Reading the interface of a minibinder for a YhcH/YjgK/YiaL protein

An arginine on a strand of the target, a YhcH/YjgK/YiaL family protein from Trichococcus, stands out at this site: two separate loops of an 83-residue minibinder meet it. Every structure here is computed, and every verdict on binding comes from a prediction about the interface, not from a measurement.

Target sequence: MIIDTLANMKFYKGLNGQLYKGLAFFRETDVASLPVGRYEIDGDAVFALVQEYETHLPEECHWEAHYTYTDIQYVVEGSETTEWNTLDGVVKTEDRPEDDVYFFDAEGDHFVLHAGQFAVFTPQDAHRPGVAVDGSVPIKKVVVKVAI

Starting binder: RAYITAERYRAAAAEVERRALAERPDAVPAPPGSLLPTPLSPDALYFSYYMIDDDGQKWRARFVARFDEDGFTLEELDVRPLN

Folding the sequences together gives this model.
Amino acid sequence: MIIDTLANMKFYKGLNGQLYKGLAFFRETDVASLPVGRYEIDGDAVFALVQEYETHLPEECHWEAHYTYTDIQYVVEGSETTEWNTLDGVVKTEDRPEDDVYFFDAEGDHFVLHAGQFAVFTPQDAHRPGVAVDGSVPIKKVVVKVAI
Amino acid sequence: RAYITAERYRAAAAEVERRALAERPDAVPAPPGSLLPTPLSPDALYFSYYMIDDDGQKWRARFVARFDEDGFTLEELDVRPLN
């Protein structure tokens, strides 16, 4: 798991080339003006989902993990609490491998993603995004999916 | 070829709302926002839709939207009460 501001993206250049294409997309594209939907960066290997929604109570959000894709979750406008833990002791309540997702009940650490910040969740990261900070607010978020 | 366009996203979201409320005709969309999307695969989105009934019970409807060259299809997963 990584949490940082986009201004620090240079420190991740040597980590993974496909992941860095995702970070570069946020810098090189006016994502604030993009409509909701999917945008290709490198076919299905690296793509972006532009999303708009309102933040929710924790019990209304999902603890999830992925099998194949690494997430880069970038906040464009608004803020959300994201919860995180390792997969240790996770018991799946629902498994959808054809959709690259599974769900479970968990607890973990909390952090707030503000506009201009990103988090990286690999298949080893349990996460619950979309949680309200101090009350429900509109958020614009871009999720880049990276097949590593 | 990105099949998830803004127009199709909004159409899928509207159909999720319509189907969810049809399953719970005694419910209304839960504030603050009823819709929570999750990206899945290149051409699929997971939608949670939240409702509250006359008794104050919250409900969650869950769908997978799959997009192709012809539009989208919805798979309903469940409609369940929340605590």

That arginine is target R38. Elsewhere, binder P39 rests against target L49, Q51, V143 and K145, while the binder's later strands face target E60, H62, R96 and D99. Each mutant below edits the current lead, meaning the best binder so far.

Q: What comes of K to Q at position 58, in the binder's fourth strand?

A: Computed binding drops steeply. Binder K58 forms a salt bridge with target E60, and with glutamine the binder cannot be placed reliably. The charge pair probably helps anchor this strand, and lysine stays.

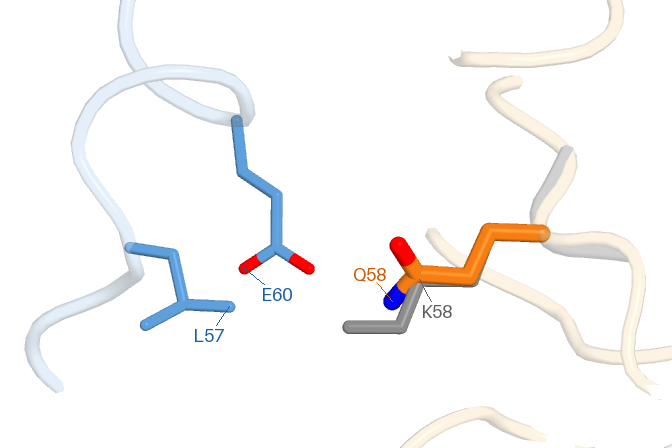
K to Q at position 58, overlaid on the earlier pose, with the old side chain gray, the new one orange and target L57 and E60 blue. Here and below, any dashes link polar atoms that lie close in one sampled model; the discussion ignores those that don't recur across predictions.

Q: How does R to N at position 66, on the same strand, compare?

A: Predicted affinity is about the same, so the current lead stands. Binder R66 pairs with target D99 but also lies near the positive target R96. Asparagine makes no lasting contact, so an attraction and a repulsion may disappear together.

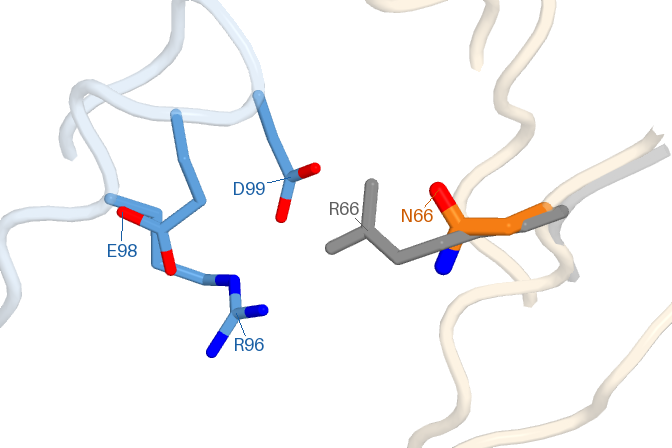
R to N at position 66, with target R96, E98 and D99.

Q: What about A to L at position 6, in the first helix, with G to Y at position 33, in a loop?

A: The calculation strongly disfavors the pair. In the current lead, both residues hydrogen bond through their backbones, binder A6 to target V36 and binder G33 to target E54 and H56. The mutant has no dependable pose. Such close approaches may leave little room for bulk, though either edit could be responsible.

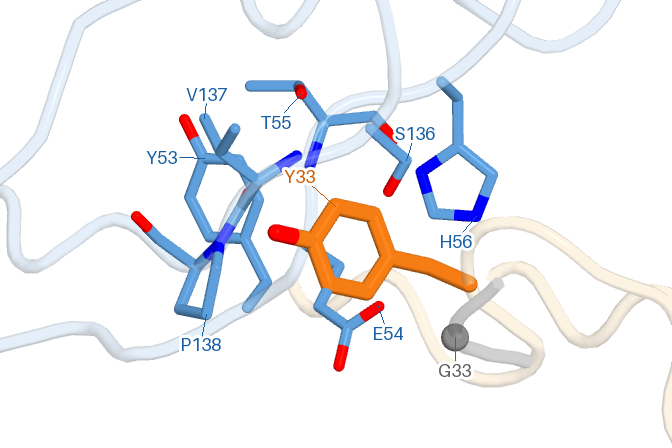
G to Y at position 33, overlaid on the earlier pose, with target residues including E54, H56 and S136.

Q: How does the binder fare with A to W at position 2, in its opening loop, plus A to V at position 6?

A: Computed binding goes down. Binder A2 lies against target R38 and binder A6 against target V36, but the mutant's placement is uncertain. Crowding is again plausible, and both alanines are retained.

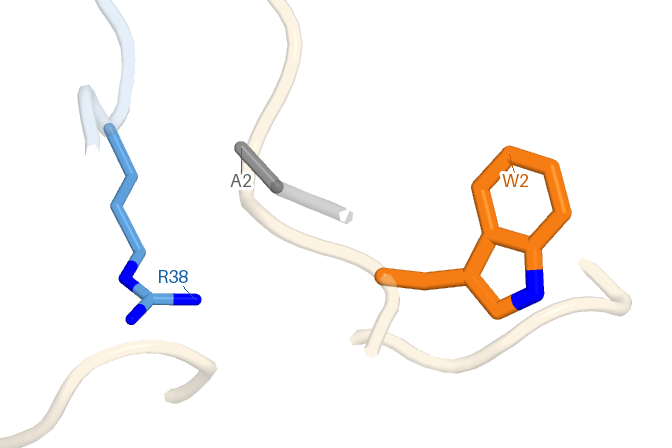
A to W at position 2, overlaid on the earlier pose beside target R38.

Q: What happens with L to Y at position 82, in the binder's tail?

A: This edit is predicted to be very harmful. Binder L82 only grazes target E60, yet the tyrosine mutant yields no trustworthy pose. So faint a contact does not explain so large a loss.

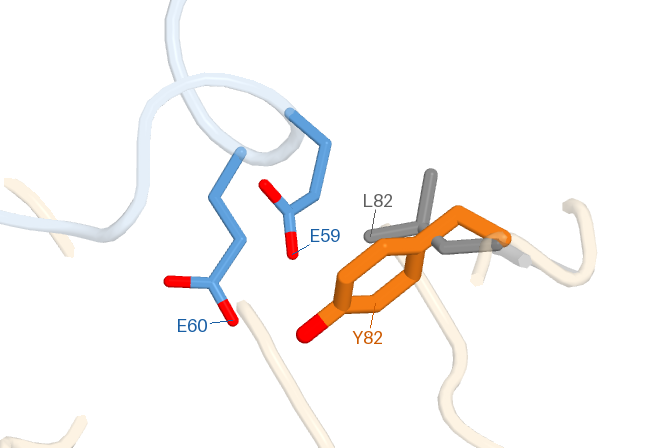
L to Y at position 82, overlaid on the earlier pose near target E59 and E60.

Q: And V to E at position 64, in the fourth strand?

A: Predicted affinity is lower. Binder V64 brushes target R96 and D99, and with glutamate the arrangement of the complex is unclear. Repulsion from D99 could contribute, as could losing a side chain well suited to strands.

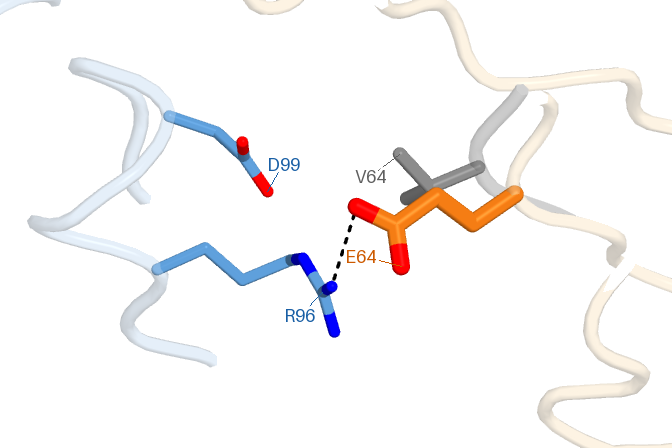
V to E at position 64, with target R96 and D99.

Q: What follows from Y to Q at position 9, in the first helix, with L to I at position 45, in the third strand?

A: The calculation disfavors this mutant. Binder Y9 leans on target V36, whereas glutamine only skims V36 and E52. Isoleucine loses the leucine's contact with target L49, and other contacts with target R38, E40 and K145 fade. Packing seems to loosen broadly, with neither edit singled out.

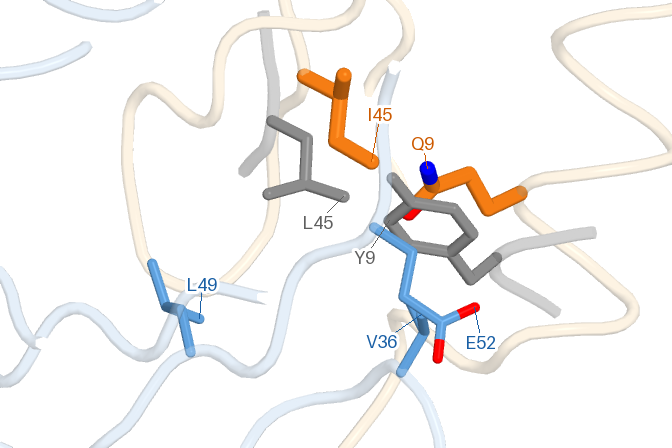
Y to Q at position 9 and L to I at position 45, with target V36, L49 and E52.

Q: What does D to N at position 43, in a binder loop, do?

A: Computed binding goes up, and this mutant becomes the current lead. A salt bridge to target R38 turns into a hydrogen bond, and binder A2 gains a backbone hydrogen bond to target E40. A neutral amide may be easier to bury here, or may let the opening loop settle better.

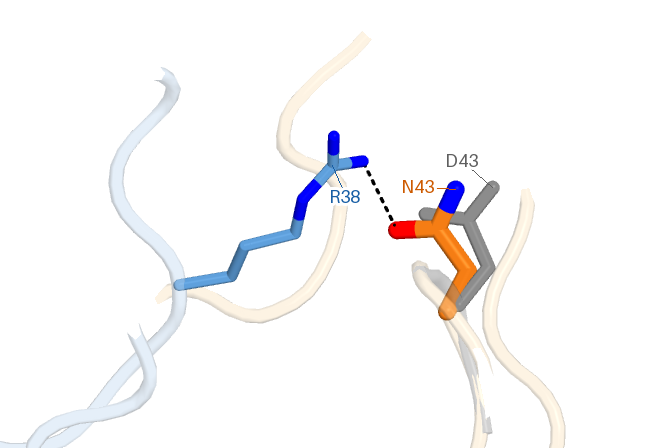
D to N at position 43, with target R38.

Q: How does Y to I at position 9 fare?

A: Predicted affinity is far lower, so tyrosine stays. Isoleucine still touches target V36, although binder P32 parts from target S136. These contacts hardly account for the size of the drop, but both replacements tried here are consistent with a preference for the aromatic ring.

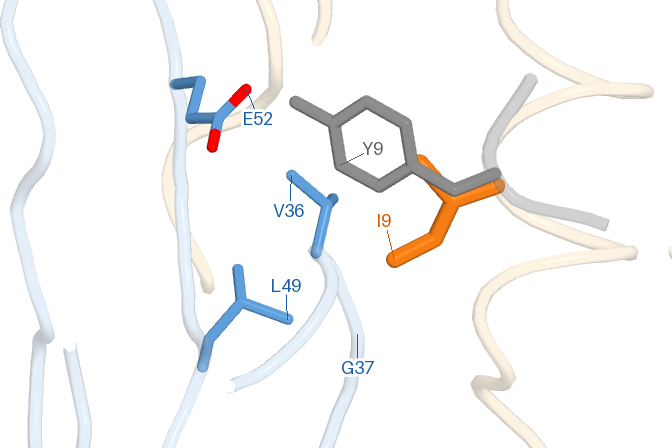
Y to I at position 9, with target V36, G37, L49 and E52.

Q: What about P to A at position 39, in the second strand, with R to E at position 66?

A: Together they are predicted to be harmful. Alanine trades the proline's contacts with target L49, Q51, V143 and K145 for V101 and F103, while glutamate puts a negative charge beside target D99. Binder P37 also loses its hydrogen bond to target Q51, and binder Y46 its packing against target H62. A shifted strand, charge repulsion or both could be the cause.

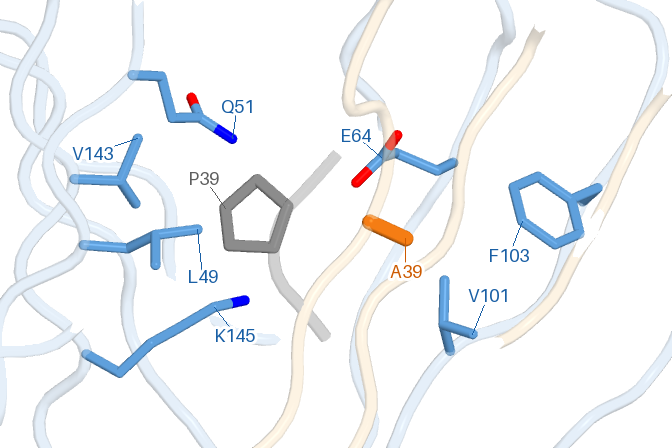
P to A at position 39, with target residues including L49, Q51, V101, F103 and V143.

Q: What is the effect of Y to L at position 46, in the third strand?

A: The calculation strongly favors it, and it joins N43 in the current lead. Tyrosine contacts target H62 and F103, while leucine keeps only F103. Binder I4 now meets target G37, and binder S41 forms a backbone hydrogen bond with target D99, though some contacts with target K145, L49 and H62 go. The smaller, nonpolar side chain may let the binder seat itself better.

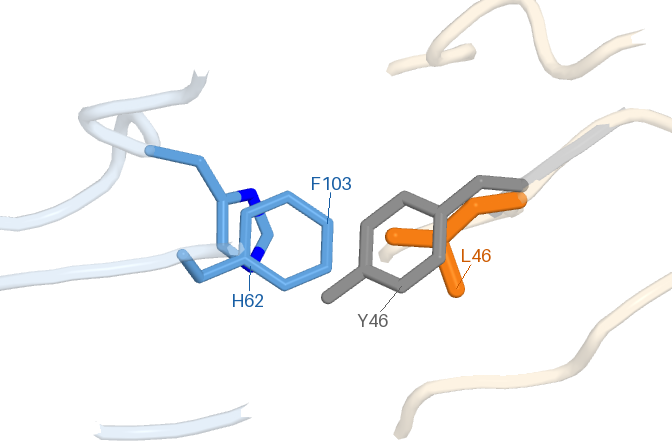
Y to L at position 46, with target H62 and F103.

Q: What happens with S to G at position 41, in a loop?

A: The edit is predicted to be harmless but brings no gain, so serine remains. Glycine preserves the backbone hydrogen bond to target D99, suggesting that the side chain matters little.

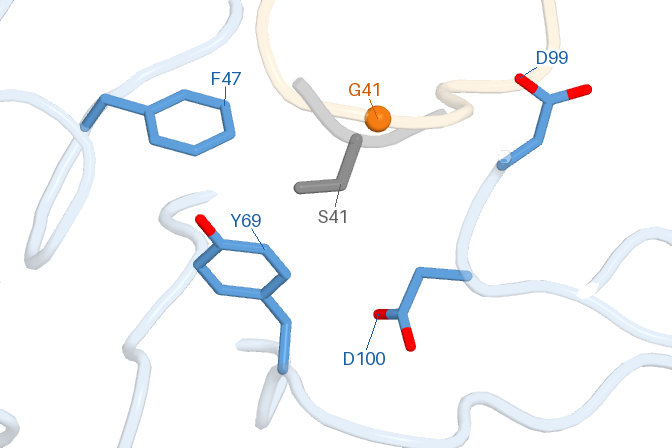
S to G at position 41, with target F47, Y69, D99 and D100.

Q: How about S to Y at position 48, in the third strand?

A: Computed binding falls. Serine scarcely reaches target H62, whereas tyrosine presses against it. New packing appears elsewhere, but binder L36 leaves target H56 and binder S41 loses its bond to target D99. The large ring may push the binder into a poorer fit.

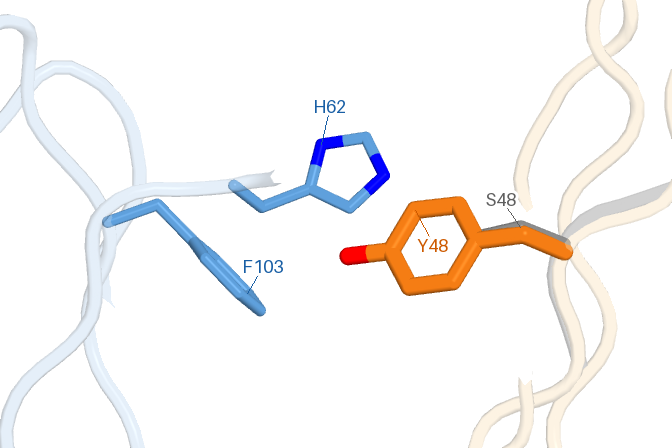
S to Y at position 48, with target H62 and F103.

Q: What does R to K at position 1, the binder's first residue, change?

A: Predicted affinity holds steady, and the current lead is kept. The backbone hydrogen bond to target E40 persists, joined by one to target R38. Contacts made by the backbone plausibly accept either positive side chain.

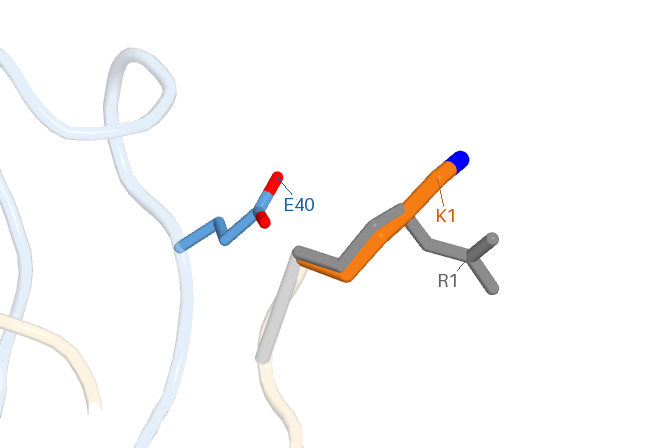
R to K at position 1, with target E40.

Q: What comes of Y to R at position 50, in the third strand, with R to W at position 66?

A: Computed binding goes sharply down. Binder Y50 nestles against target H56 and E60 and hydrogen bonds to the E60 backbone, while binder R66 pairs with target D99. No convincing pose emerges for the mutant. Position 66 tolerates asparagine, which casts suspicion on the lost tyrosine, but bulky tryptophan could do its own damage.

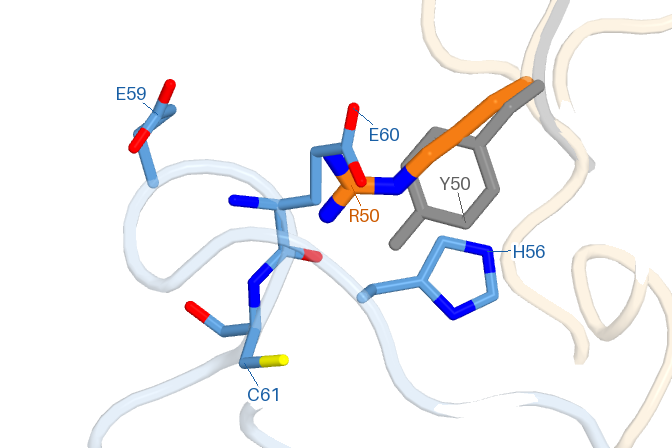
Y to R at position 50, overlaid on the earlier pose, with target H56, E59, E60 and C61.

Q: And N to K at position 83, the binder's C terminus?

A: The calculation is indifferent, and the edit is not kept. Asparagine sits at the fringe of target E59, and lysine finds no stable partner, perhaps because the chain end is mobile.

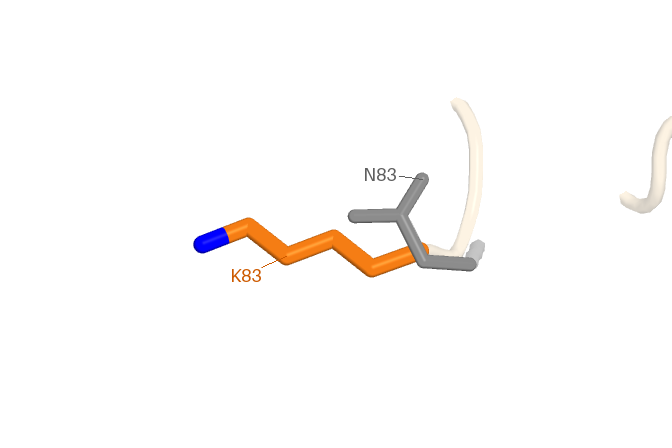
N to K at position 83, with no target residue near enough to draw.

Q: How does A to D at position 2 fare alongside L to S at position 36, in the second strand?

A: Predicted affinity is higher, and both edits are kept. Alanine already contacts target R38 and E40, but aspartate adds a salt bridge to R38 and packing with target Y39, despite the like charge of E40. Serine swaps leucine's packing against target Y53 and H56 for a hydrogen bond to H56. Binder R60 and L82 also gain contacts with target E60. Better polar pairing is a reasonable explanation, though neither edit is tested alone.

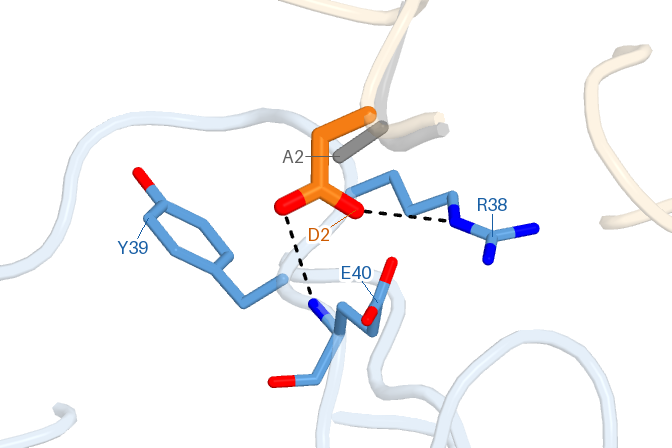
A to D at position 2, with target R38, Y39 and E40.

This mutant is the best overall. It carries D2, S36, N43 and L46, its interface is modelled with confidence, and its computed binding is far above that of the start.

Final binder: RDYITAERYRAAAAEVERRALAERPDAVPAPPGSLSPTPLSPNALLFSYYMIDDDGQKWRARFVARFDEDGFTLEELDVRPLN

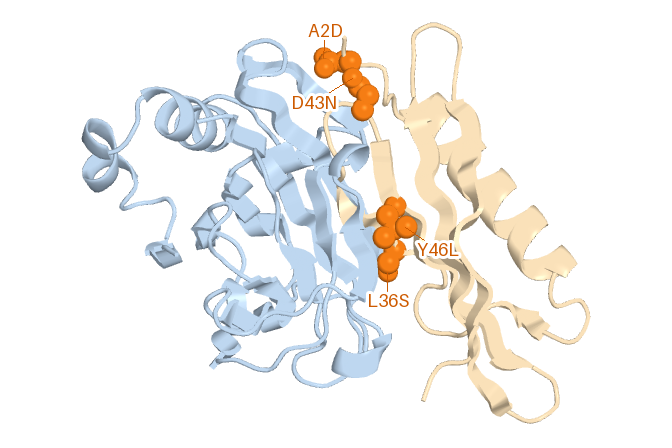
The final complex, with the target pale blue, the binder pale orange and side chains that differ from the start as orange spheres.

The predictions favor a binder whose opening residues hydrogen bond along target V36, R38 and E40, with tyrosine at position 9 and a neutral amide at 43. They favor leucine over tyrosine at 46, against target F103, and a positive side chain at 58, facing target E60. Aspartate at 2 and serine at 36 are favored as a pair. Small residues at 6 and 33, proline at 39 and tyrosine at 50 also look worth keeping, though that evidence comes from combined edits.

Binder positions 1, 41, 66 and 83 each accept the single edit tried. The calculations argue against a bulky ring at 48 or 82, an acid at 64, isoleucine at 9 and removing the charge at 58.